A tyrosine stood on one helix of the binding site, about a turn from a glycine and an alanine whose small size left open surface beside its ring. The site belonged to a nuclear transport factor 2 family protein and also took in a second helical stretch and several loops. The binder was a nanobody of 119 residues.

Target sequence: MTDEEIRARNLATLHRALAAVGDVQAQMAHYTDDAVFEFPYAAPPGRVEGKQVITEYLTGALAIFEMKLTVTEVHATTDPDKFVAEFTSEGRVTTTGKPYSNTYISVVRFRDGLICSQKEFYNPNAAVEALTPDE

Starting nanobody: EVQLVESGGGLVQPGRSLTLSCAASGFTFSKYAMGWYRQAPGKQRELVAAIQIKVTYYADSVKGRFTISRDNAKNSIYLQMNSLRPEDTALYYCARLLSLFFGDEGAVWGQGTQVTVSS

Computed backbone of the complex, before any changes:
Amino acid sequence: MTDEEIRARNLATLHRALAAVGDVQAQMAHYTDDAVFEFPYAAPPGRVEGKQVITEYLTGALAIFEMKLTVTEVHATTDPDKFVAEFTSEGRVTTTGKPYSNTYISVVRFRDGLICSQKEFYNPNAAVEALTPDE
Amino acid sequence: EVQLVESGGGLVQPGRSLTLSCAASGFTFSKYAMGWYRQAPGKQRELVAAIQIKVTYYADSVKGRFTISRDNAKNSIYLQMNSLRPEDTALYYCARLLSLFFGDEGAVWGQGTQVTVSS
């Protein structure tokens, strides 16, 4: 395949994966079995390896953060298997009932048309505010 | 006043088990994540295990050996520590956390209970 064909395939996969956020099985269908998710602004910084472990992690996260993602921009790179996505979230935190929104950059890497690595950056202050009960 | 009181620490031989308990008061227990951290001499405090709703997290060094649980009726969390090793020697802290996913931002800490594993 040409680099342009590889880019087009990977871009389509990326959009489908981001559009499926909220349905963990649908989202993870776009990932390799050995995929790695990283969250550098978690404390300690998070690293989750393997589709099954990521599925459990995201299932837990979505029990707390009820949200919908909107892709705002996707950047191709000189590597046809590497993209940077910008997206936002809008929703609520189930434990506090407070509204929650965030902004993100994810660095996403592909292997054979599936996501094998995702490093996701978000605003931790927005999360802390939404998670903090009003007392 | 928010209070977290750990108990159950002690001196044990390698391969043995201990159960730590943390009794919480002064807040709506079920609305928070809870965790166990530990600090060995000369090291930084590290997350050992945490629990929020039905979701648990374990540090790689303790997976398969330690189990966190919570009892909302008793406002308590527990850490079952099996197959203890000398490297598990540390002061173990109970923590109230905002979330499993955003570390110890806004955490409230107990005073800790010492676990010493020695042969």

All structures and binding outcomes described here were predicted by computation, and none came from an assay. In each round, a script mutated the best design so far, called the template, and the variant was compared with it. Residues are numbered sequentially along each chain, not by an antibody scheme.

Round 1 tried K31F in CDR1, the first binding loop, and the variant ranked about level with the template for predicted binding. The lysine had only grazed target T95, and the phenylalanine could not be placed reliably. A larger hydrophobic side chain generally needs a surface to settle against, and there was no sign that this one found any. The template stayed.

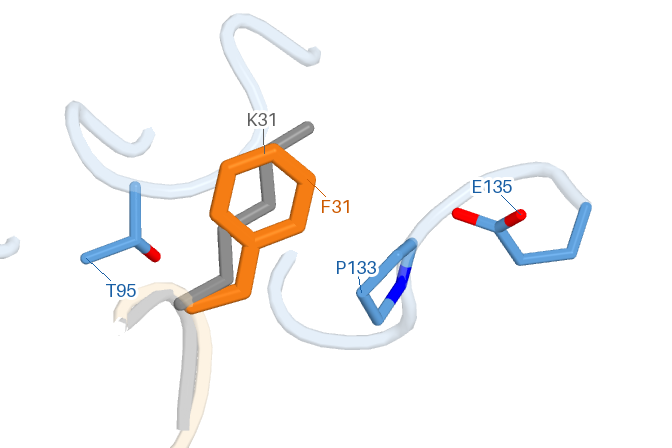
K31F is laid onto the earlier design's pose, with the old side chain in gray, the new one in orange and target T95, P133 and E135 in blue. Here and below, any dashes link polar atoms that lie close in one sampled model; the text counts only contacts that most of the models share.

In round 2, L98R/D104N in CDR3 yielded a binder predicted to grip less firmly than the template. Binder L98 had rested against target V128 and T132, while D104 only brushed target A43, and neither replacement had a well-defined position. Bringing a charge to a largely nonpolar patch was a plausible cause, although the two mutations were not tested apart. Both were dropped.

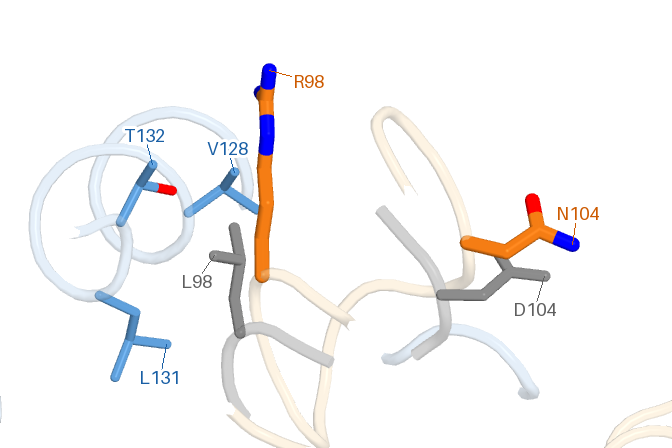
L98R/D104N is shown with target V128, L131 and T132.

Round 3 brought V55I in CDR2, and its predicted binding was practically indistinguishable from the template's. Valine and isoleucine both lay against target G60. The extra methyl group reached no new partner, so this conservative change seemed to add little, and valine remained.

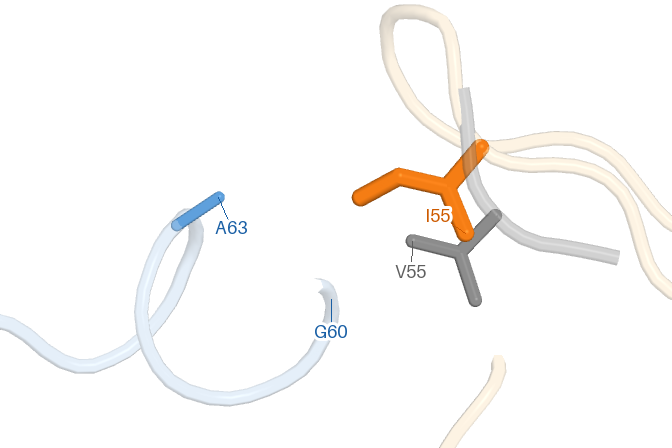
V55I is shown beside target G60 and A63.

Benchmarked against the template, the CDR1 variant Y32I of round 4 ranked about equally for computed binding. The tyrosine had touched target P133, whereas the isoleucine met target T95, and the pose shifted. Binder L47 and Y57 gained contact with target P44, binder V55 moved from target G60 to the target's own Y57, and binder F101 lost G60. These gains and losses apparently cancelled, and the mutation was not kept.

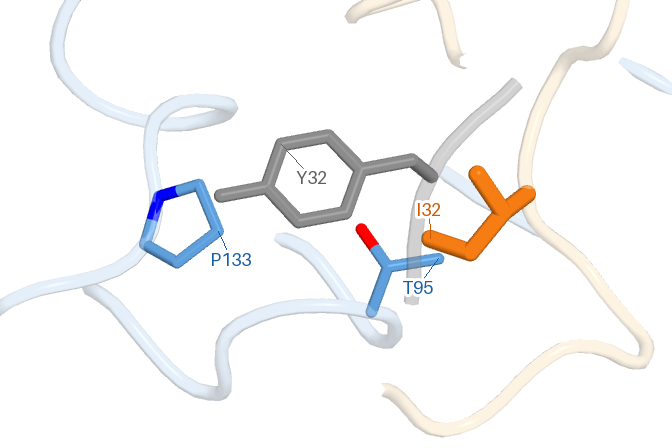
Y32I is shown with target T95 and P133.

In round 4's unchanged template, round 5 made the CDR3 mutation F101S, which gave a weaker modelled grip. The phenylalanine had spread across target Y57, G60, A61 and I64, but the serine's placement was uncertain. Small residues on a helix leave room for a flat ring to lie close, and a short polar side chain probably could not cover that surface. Phenylalanine stayed.

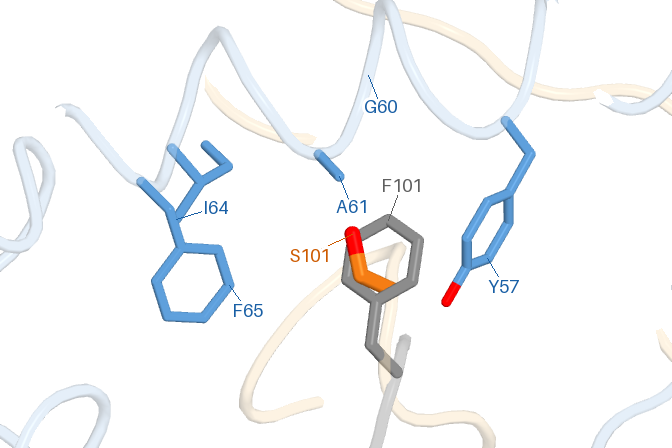
F101S is shown with target Y57, G60, A61, I64 and F65.

Round 6 paired F101E/F102I in CDR3, and binding was predicted to be looser than the template's. Binder F101 had covered the helix around target A61, and F102 had nestled among target F65, Y122, A127 and L131. Neither new residue could be located with confidence. Removing two rings and adding a charge likely suited this hydrophobic surface poorly, though each mutation's share was unknown. The pair was discarded.

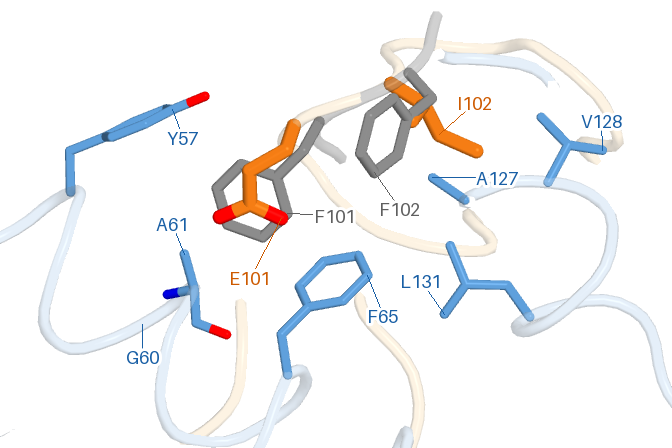
F101E/F102I is shown with target Y57, G60, A61, F65, A127, V128 and L131.

Set against the template, the CDR3 variant E105L of round 7 ranked about the same for predicted binding. Glutamate and leucine both leaned on target V128. Leucine might seem the better partner for a valine, but the nonpolar stem of glutamate may already have supplied a similar contact. Glutamate was retained.

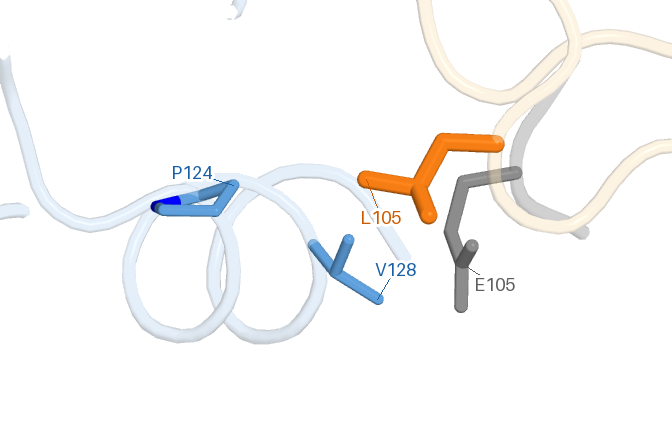
E105L is shown near target P124 and V128.

In round 8, Q52W in CDR2 produced a binder expected to hold about as firmly as the template. The glutamine had lain against target I64, while the tryptophan had no dependable modelled position. The contacts did not explain why so large a change mattered so little, and the template was unchanged.

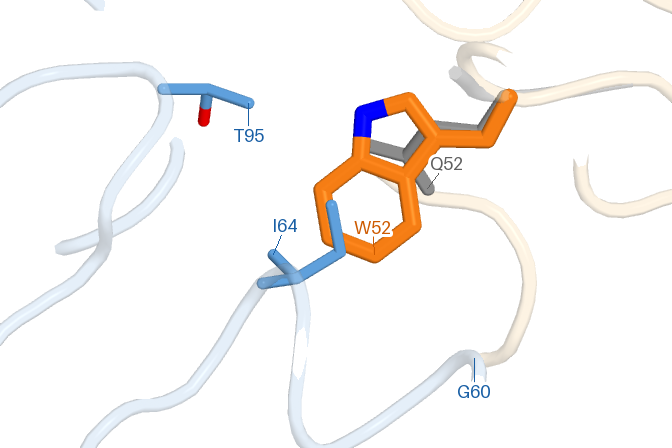
Q52W is laid onto the earlier design's pose, with target G60, I64 and T95.

Round 9 combined Y57W/F101Y, in the binder's CDR2 and CDR3, and the prediction was for tighter binding than the template's. Binder Y57 had made no steady contact, whereas W57 reached target P44, and proline rings often stack well on aromatic faces. Binder Y101 kept the contacts with target Y57, G60, A61 and I64. It also formed a hydrogen bond to the backbone of A61, and its own backbone bonded to that of target A43. Tyrosine can add a polar anchor without giving up the ring, but either mutation might have supplied the gain. The double mutant became the template.

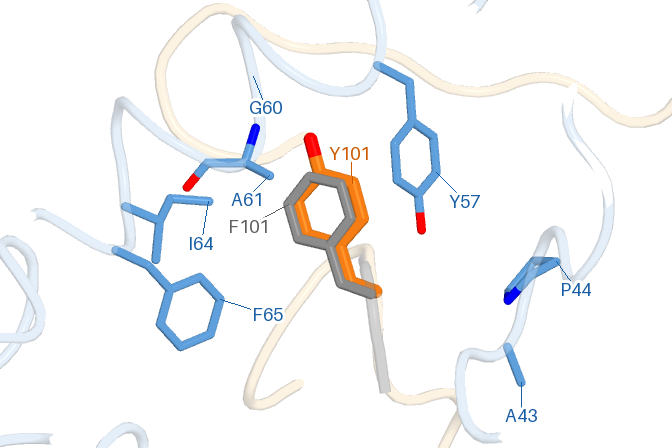
F101Y is shown with target A43, P44, Y57, G60, A61, I64 and F65.

Compared with this new template, the CDR2 variant I53G of round 10 ranked higher for predicted binding. The isoleucine had pressed on target T95, which the glycine scarcely reached. Binder Y101 gained a hydrogen bond to the backbone of target G60, yet contacts were lost between binder W57 and target P44, binder Y101 and target I64, and binder F102 and target F65. Less bulk or a more flexible loop may have let the nanobody seat differently, but the contacts alone did not settle the reason. I53G was carried forward.

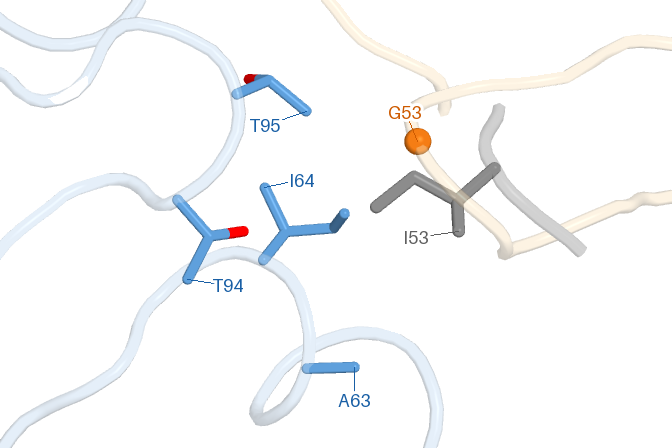
I53G is shown with target A63, I64, T94 and T95.

In round 11, Y32D/L98I, spanning CDR1 and CDR3, yielded a binder predicted to grip far less firmly than the template. Binder Y32 had rested on target P133, and L98 now lay across target V128, L131 and T132. Neither replacement could be positioned reliably. Aspartate exchanged a ring for a charge, while isoleucine moved the side chain's branch closer to the backbone. Either could have spoiled the fit, and neither was kept.

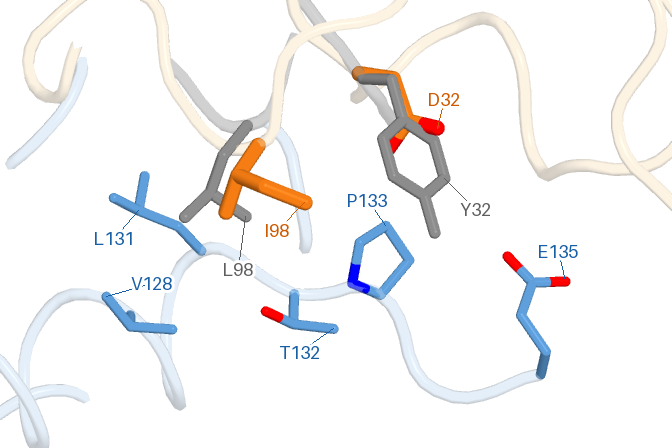
Y32D/L98I is laid onto the earlier design's pose, with target V128, L131, T132, P133 and E135.

Round 12 introduced G106Y in CDR3, and computed binding came out far tighter than the template's. The glycine had had no consistent partner, but the tyrosine settled against target V128. Binder Y101 also gained packing against target G60 and I64. The new ring probably covered more of the hydrophobic surface around the valine, and it may have steadied the rest of the loop. This variant became the template.

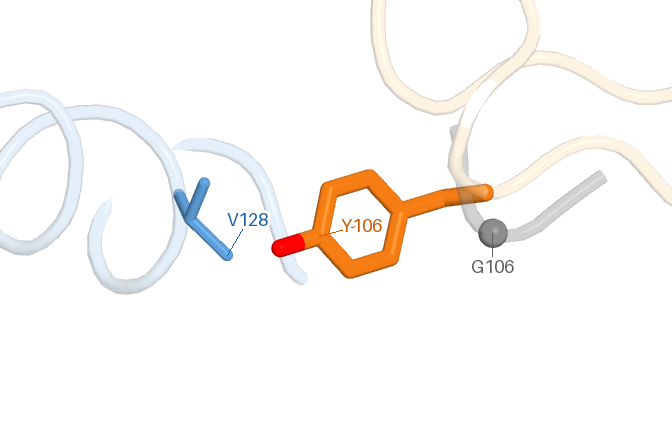
G106Y is shown with target V128.

Benchmarked against that template, the CDR3 variant Y101V of round 13 ranked lower for predicted binding. The tyrosine had contacted target Y57, G60, A61, I64 and F65, with hydrogen bonds to the backbones of G60 and A61. Valine kept only the packing with Y57, A61 and F65. Elsewhere, binder Q52 gained a hydrogen bond to target T95 and binder L100 met target I64, but binder F102 lost target A127 and binder G103 lost its backbone bond to target A43. Hydrophobicity alone seemed insufficient at this position, and tyrosine stayed.

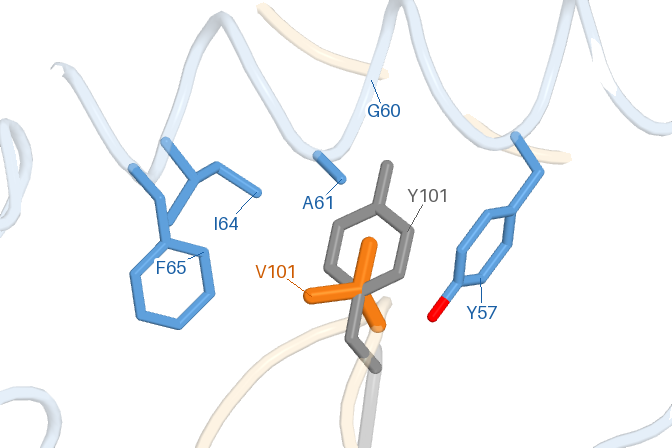
Y101V is shown with target Y57, G60, A61, I64 and F65.

In round 14, L98E in CDR3 gave a binder with a far weaker modelled grip than the template. The leucine had fitted against target V128, L131 and T132, whereas the glutamate's position was unresolved. A carboxylate is costly to strip of water, and this mostly nonpolar patch presumably offered little in return. The mutation was rejected.

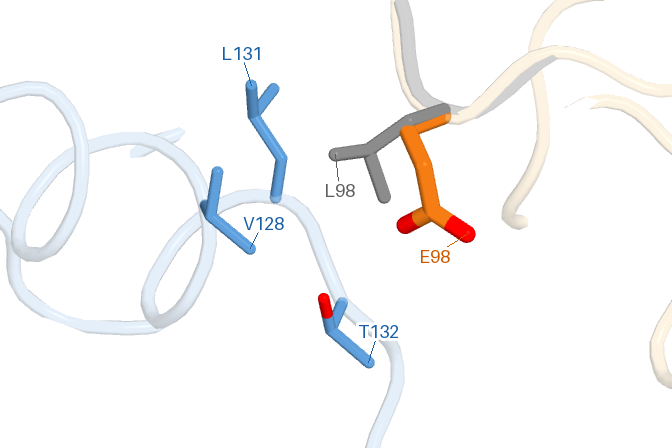
L98E is laid onto the earlier design's pose, with target V128, L131 and T132.

Round 15 tested K31T/L98I, in CDR1 and CDR3, and binding was predicted to be far looser than the template's. Threonine preserved the contact that binder K31 by then made with target P133. Isoleucine kept target V128 but lost L131 and T132. That pointed to side-chain shape at position 98 as the likelier cause, although L98I was never tried alone. The template stayed.

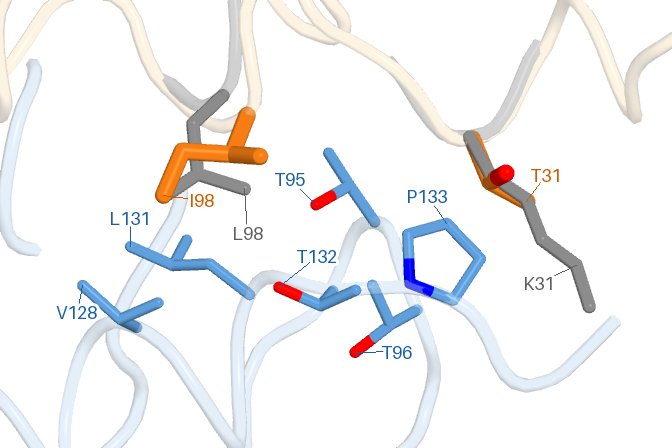
K31T/L98I is shown with target T95, T96, V128, L131, T132 and P133.

The best design overall was the one from round 12, carrying I53G/Y57W/F101Y/G106Y. It ranked far above the starting nanobody for predicted binding, and its interface was modelled with confidence.

Final nanobody: EVQLVESGGGLVQPGRSLTLSCAASGFTFSKYAMGWYRQAPGKQRELVAAIQGKVTWYADSVKGRFTISRDNAKNSIYLQMNSLRPEDTALYYCARLLSLYFGDEYAVWGQGTQVTVSS

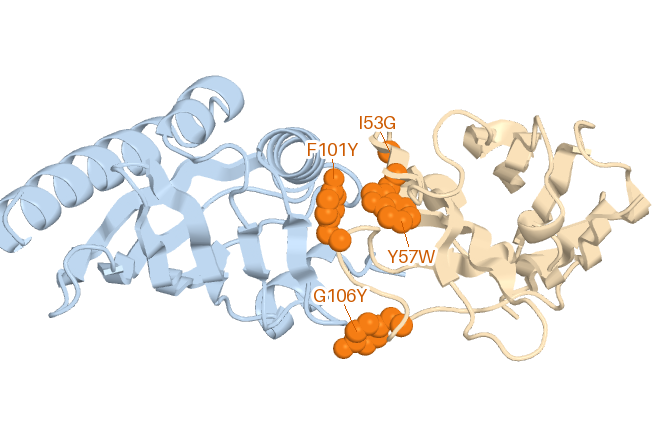
The whole final complex is shown with the target in pale blue, the binder in pale orange and the side chains that differ from the start as orange spheres.

Against this target, the predictions favored a CDR3 that laid aromatic and nonpolar side chains across both helical stretches. Binder position 101 did best with a ring over the helix running from target Y57 to I64. Tyrosine there added hydrogen bonds to the target backbone, though its advantage over phenylalanine was seen only together with the binder's Y57W. Around target V128 and L131, the favored arrangement was leucine at binder position 98, tyrosine at 106 and phenylalanine at 102, the last never varied alone. Binder G103 supplied a backbone bond to target A43, and at the edge binder K31 and Y32 met target P133 while binder T28 hydrogen-bonded to target E135. In CDR2, glycine was preferred to isoleucine at 53.

Larger or more hydrophobic side chains at binder positions 31, 52, 55 and 105 brought no predicted gain. The changes the predictions argued against were a charge at 98, probably also a branch next to the backbone there, and the exchange of the ring at 101 for a small or charged side chain.